The target is catalase peroxidase.

Target sequence: MESFAVLEPAADGFRNYLKTRFSVSAEDLLVDRAQLLTLTAPEMTVLIGGMRVLGANVGGSQHGVFTERPETLTNDFFVNLLDIGTEWKPVSEADGVYEGRDRATGEVKWTGTRVDLIFGSNSQLRAIAEVYACEDSQQKFLHDFVAAWNKVMNLDRFDLA

Starting binder: GYHKSRRYELLDEKSVILEDGTELRLFVLRDRRTGEVVFEFITIRDGRERYALANLFPDQQAQ

Modelled complex:
Amino acid sequence: MESFAVLEPAADGFRNYLKTRFSVSAEDLLVDRAQLLTLTAPEMTVLIGGMRVLGANVGGSQHGVFTERPETLTNDFFVNLLDIGTEWKPVSEADGVYEGRDRATGEVKWTGTRVDLIFGSNSQLRAIAEVYACEDSQQKFLHDFVAAWNKVMNLDRFDLA
Amino acid sequence: GYHKSRRYELLDEKSVILEDGTELRLFVLRDRRTGEVVFEFITIRDGRERYALANLFPDQQAQ
Repeated sequence: MESFAVLEPAADGFRNYLKTRFSVSAEDLLVDRAQLLTLTAPEMTVLIGGMRVLGANVGGSQHGVFTERPETLTNDFFVNLLDIGTEWKPVSEADGVYEGRDRATGEVKWTGTRVDLIFGSNSQLRAIAEVYACEDSQQKFLHDFVAAWNKVMNLDRFDLA
Repeated sequence: GYHKSRRYELLDEKSVILEDGTELRLFVLRDRRTGEVVFEFITIRDGRERYALANLFPDQQAQ
């Protein structure tokens, strides 16, 4: 059963873009991209979570913006993704879109893509996301995000004044 | 430097200022030659600007 869960990762990577109905291949592309950029799974995870709350999505999409404080660099993506009071259900399986609803009221609070939800469903990525969702992990998240950001800067081919 | 305006289309721009005054800025760009979306990471600290252009999604295209 674990193998089937791995086959359903979302299509979009760091920018939460759904290219086509090939969402399985997009998850593979995300993993391949992190590997080619020498990003570890934790580094990939913090970059995605931070870029989501900053709203760095293609076309102004709100998918994955799991925060009431958009454009503030916090660990809210992980806290709200993994909140036990939130129930995630598919809205458009063809496009890999999901709604996060408050279990008590049924109110829709969030929308996300399959890529966003892989951090809740993939065993390795969830373990990492749980670290960053802890109540006392906001400073760890910020530190690790900045470190991953700086690592991307060190891969820099356009460091010009 | 000016290369970005001729090759890249700006799709989105975000920034945050850290407690120590460092500014992190992110440009979401479309490479006009390939159609791929790329990210420009900019760090501004102590009046000095560093940036990197990373193709985090080399096979993806904006719709």

Every structure and binding effect described here is a computed prediction, and none has been measured.

## F39Y in strand 3

What does F39Y do to the binder? It brings a large predicted loss. In the parent sequence, F39 rests against the target's M51, but with tyrosine the binder has no reliable placement. The added hydroxyl may be hard to accommodate beside a nonpolar methionine.

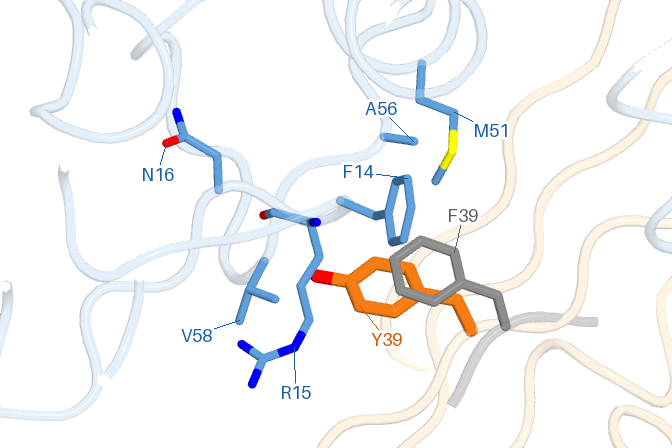
F39Y overlaid on the parent pose near target M51, A56 and V58, with the old side chain gray, the new one orange and target residues blue. Throughout, dashed lines are the polar contacts of just the one model drawn; some don't hold up in repeat predictions, and the text doesn't count them.

## L26E in strand 2

How does the binder respond to L26E? Computed binding drops sharply. L26 sits against the target's M51, A56 and W149, all nonpolar, and the mutant's position is uncertain. Glutamate probably pays heavily for bringing a charge into these oily surroundings.

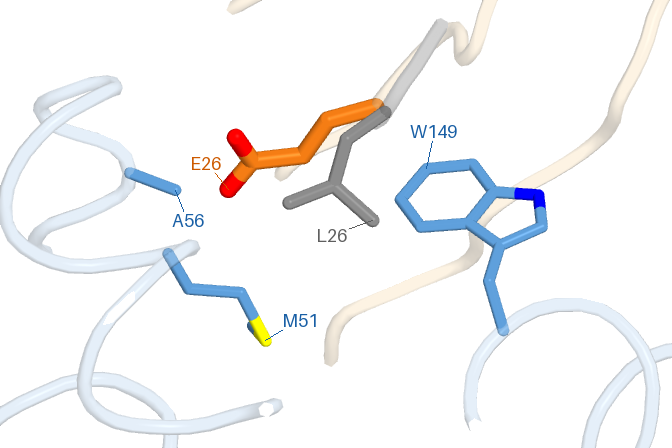
L26E overlaid on the parent pose, with target M51, A56 and W149.

## Y51Q in strand 4

What happens with Y51Q? The mutation is predicted to be strongly deleterious, leaving no convincing complex. The binder's Y51 only grazes the target's M153 and D156, so its contacts do not explain the loss. Its ring might support the binder's own fold.

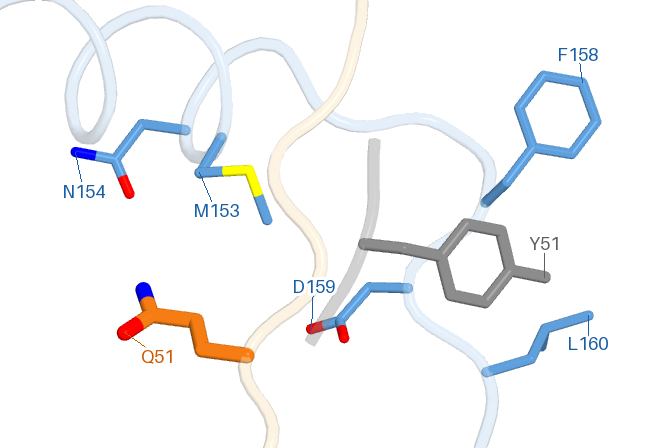
Y51Q overlaid on the parent pose, near target M153, N154 and F158.

## F39G in strand 3

And if the mutation is F39G? This is expected to hurt badly. Glycine removes the ring that meets target M51 and may loosen the strand, and no clear binding mode remains. Together with tyrosine, it suggests a close fit around phenylalanine.

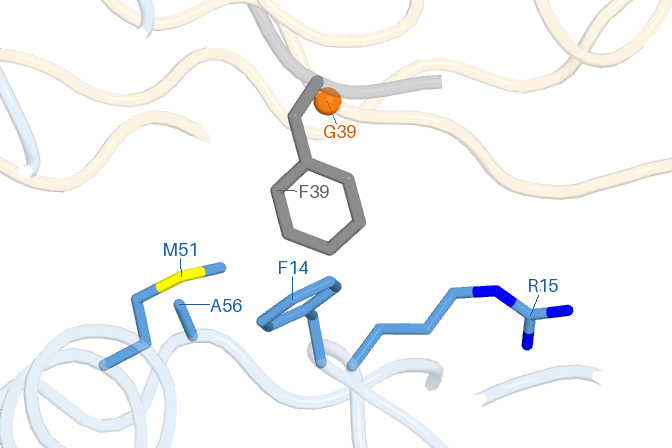
F39G overlaid on the parent pose, near target M51 and A56.

## T43S in strand 3

Does T43S change anything? Yes, the predicted loss is large. The binder's T43 hydrogen bonds to target W149, while the serine design has no dependable pose. Serine keeps the hydroxyl, so threonine's methyl group may matter for orienting that bond or steadying the strand.

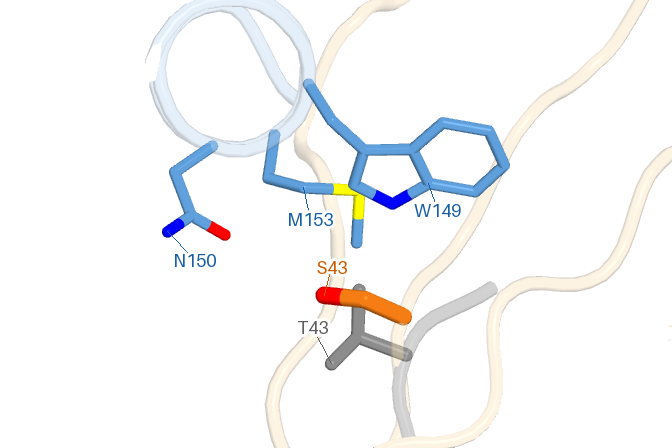
T43S overlaid on the parent pose, with target W149, N150 and M153.

## R50A in strand 4

Where does R50A take the design? Computed binding goes down, though less steeply than in the earlier designs. The binder's R50 lies against target M153, and with alanine the placement becomes doubtful. Arginine's long carbon chain probably supplies packing that a methyl group cannot.

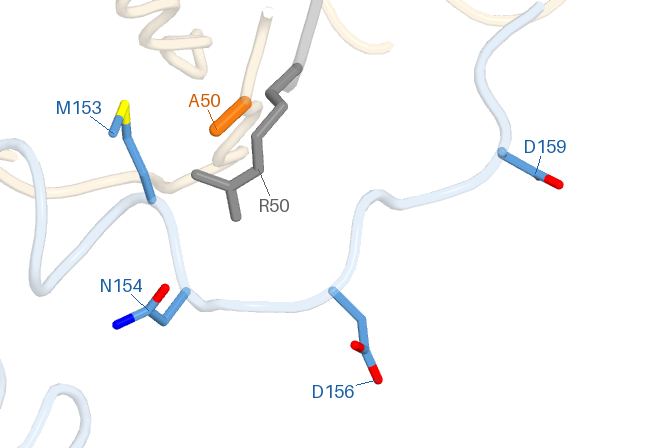
R50A with target M153, N154, D156 and D159.

## F41G in strand 3

What is the effect of F41G? It is predicted to be highly deleterious. The binder's F41 nestles against the target's M51, W149 and V152. Glycine would leave this hydrophobic patch uncovered, which may be why no trustworthy complex emerges.

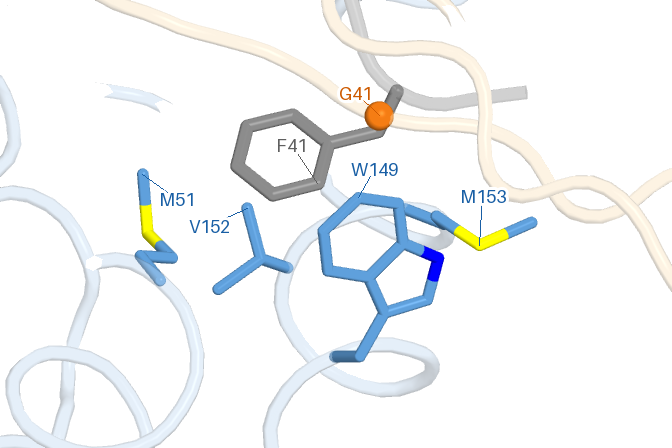
F41G with target M51, W149, V152 and M153.

## L26W in strand 2

How does L26W fare? Predicted binding falls steeply, and the binder finds no definite position. Tryptophan is hydrophobic, but probably too bulky for leucine's place among the target's M51, A56 and W149. Taken with glutamate, this suggests that both size and polarity matter here.

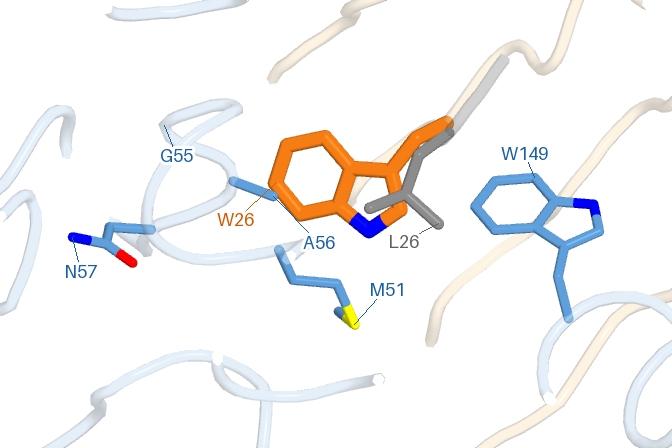
L26W overlaid on the parent pose, near target M51, A56 and W149.

## F57I in a loop

What comes of F57I? The mutation is expected to hurt. In the parent sequence, F57 only brushes target R33, and the isoleucine design cannot be placed with confidence. So faint a contact leaves the loss unexplained.

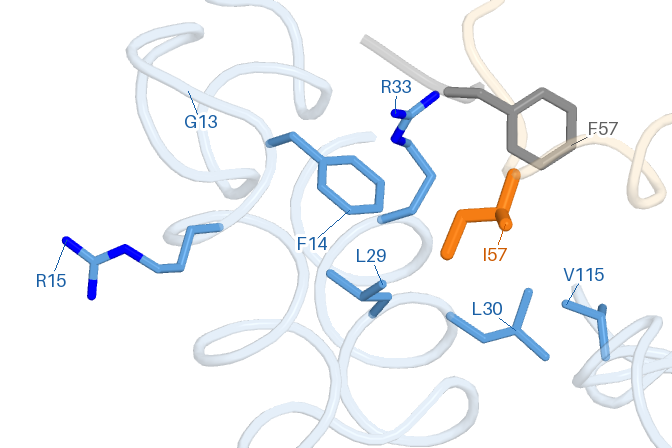
F57I near target L29, L30, R33 and V115.

## V37E in strand 3

What does V37E mean for binding? The result is a large predicted loss. The binder's V37 makes a nonpolar contact with target V58, whereas the mutant's pose is unresolved. A charged side chain is likely a poor partner for valine, and glutamate also favors strands less.

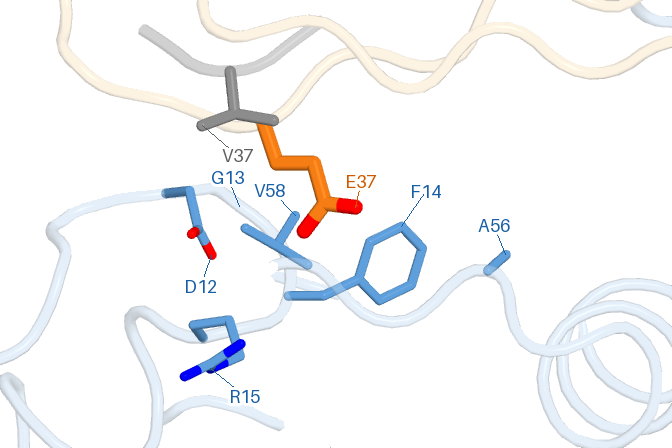
V37E near target R15, A56 and V58.

## F41L in strand 3

How about F41L? Computed binding goes down a long way, with no credible arrangement of the complex. Leucine stays hydrophobic but lacks the broad ring that meets the target's M51, W149 and V152. Like glycine, it may simply fill too little of this space.

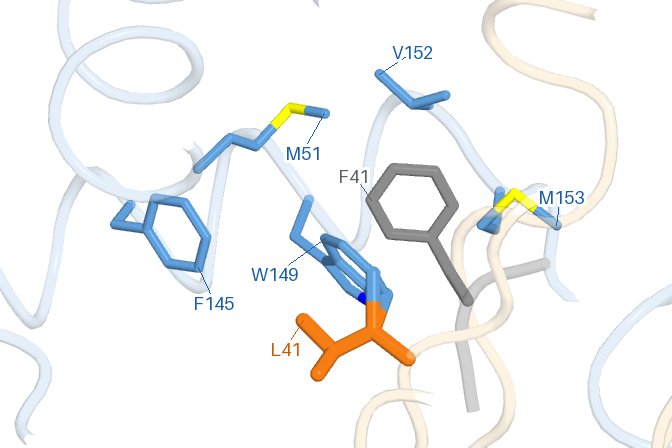
F41L near target M51, W149 and V152.

## D12N in strand 1

What follows from D12N? It delivers a large predicted gain. The binder's D12 hardly reaches the target's G55 and N57, but N12 hydrogen bonds to the backbone of both. Asparagine is about the same size, has no charge and can donate hydrogen bonds, which probably suits the carbonyls of this target loop.

Elsewhere, the binder's L11 and V28 now meet target V58, and its P58 settles against target L30. The D12N design becomes the parent sequence.

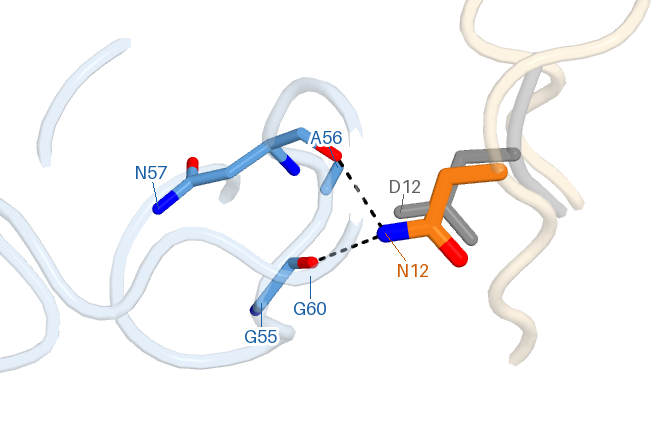
D12N with target G55, A56, N57 and G60.

## A52E in strand 4

On this new parent sequence, what does A52E do? It is expected to hurt substantially. The binder's A52 fits against target V152 and M153. Glutamate keeps those contacts and also reaches target L155 and R157, but the binder shifts and its N55 loses a hydrogen bond to target R33. The longer, charged side chain seems to displace the binder, so more contacts need not mean a better fit.

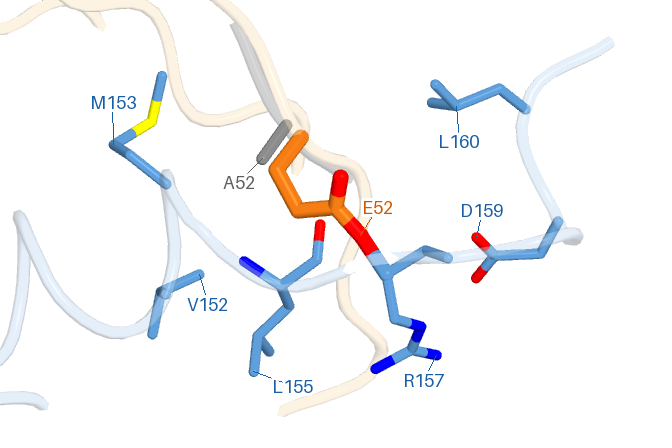
A52E with target V152, M153, L155 and R157.

## Q61A near the C terminus

Does Q61A make a difference? It is predicted to be neutral. The binder's Q61 leans on target V58, while alanine makes no lasting contact, and the bond from binder N55 to target R33 also disappears. Neither interaction appears essential, and the parent sequence keeps Q61.

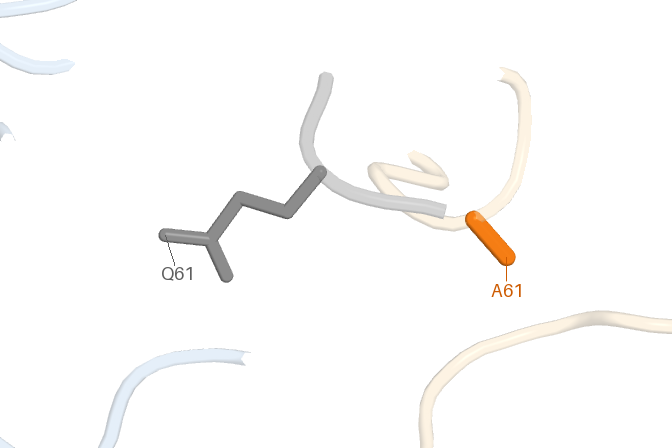
Q61A with the parent binder overlaid on the new pose and no target residue close enough to draw.

## F39Y alongside N12

How does F39Y behave with D12N in place? Once again, the predicted loss is large. F39 still contacts target M51 in the parent sequence, and tyrosine again leaves the binder's placement uncertain. The new hydrogen bonds at N12 apparently cannot offset the extra hydroxyl.

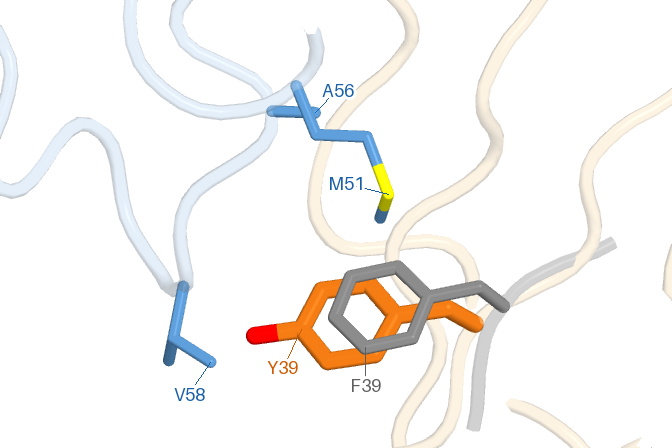
F39Y overlaid on the parent pose, with target M51, A56 and V58.

## A62D near the C terminus

What happens with A62D? The mutation is predicted to be beneficial. Neither alanine nor aspartate holds a contact with the target, so the effect looks indirect. The binder's R7 now lies against target L160 and hydrogen bonds to its backbone, while binder D59 meets target T113. The added charge may reposition the tail, though the contacts do not show how. A62D is carried forward.

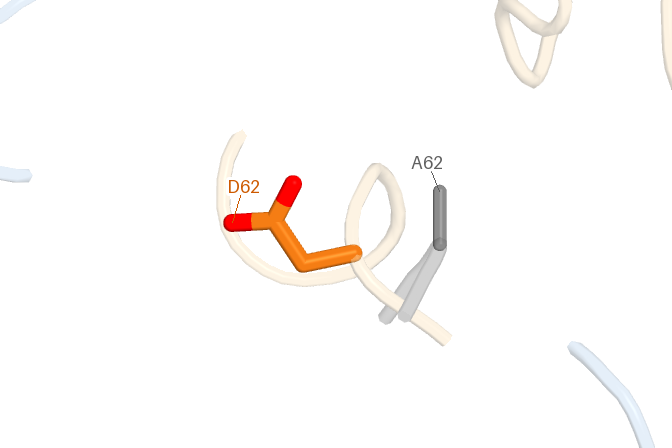
A62D, with no target residue close enough to draw.

## What the predictions favor

The best design overall is D12N/A62D, with a confidently modelled interface and a large predicted gain over the start.

Final binder: GYHKSRRYELLNEKSVILEDGTELRLFVLRDRRTGEVVFEFITIRDGRERYALANLFPDQQDQ

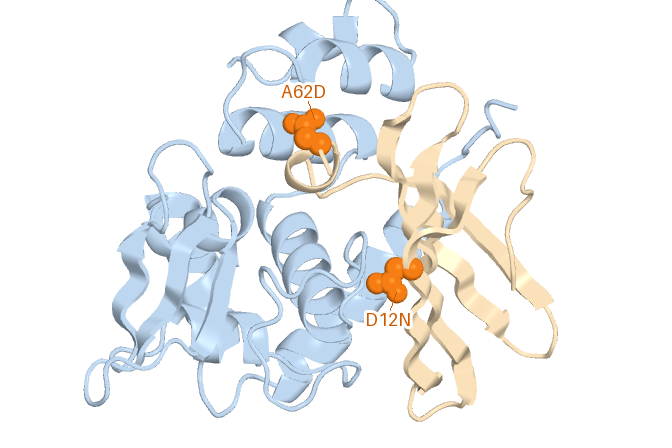
The final complex, with the target pale blue, the binder pale orange and the mutated side chains as orange spheres.

The predictions favor a closely fitted hydrophobic face over the target's M51, A56, W149 and V152. On the binder, that means medium-sized leucine at 26 and phenylalanine at 39 and 41, flanked by valine at 37 against target V58 and a small alanine at 52 against target M153.

Around that face, they favor a neutral hydrogen bond donor at binder position 12 for the backbone of target G55 and N57, threonine at 43 for target W149, and arginine's long reach at 50. The binder's Y51 and F57 are worth keeping despite their faint initial contacts, and in the final model F57 lies against target I48, M51 and R52. The tail tolerates alanine at 61 and is predicted to benefit from aspartate at 62.

The changes to avoid, by these predictions, are glutamate at binder positions 26, 37 or 52, extra bulk at 26, a hydroxyl on the ring at 39, and smaller side chains at 39, 41, 43 or 50.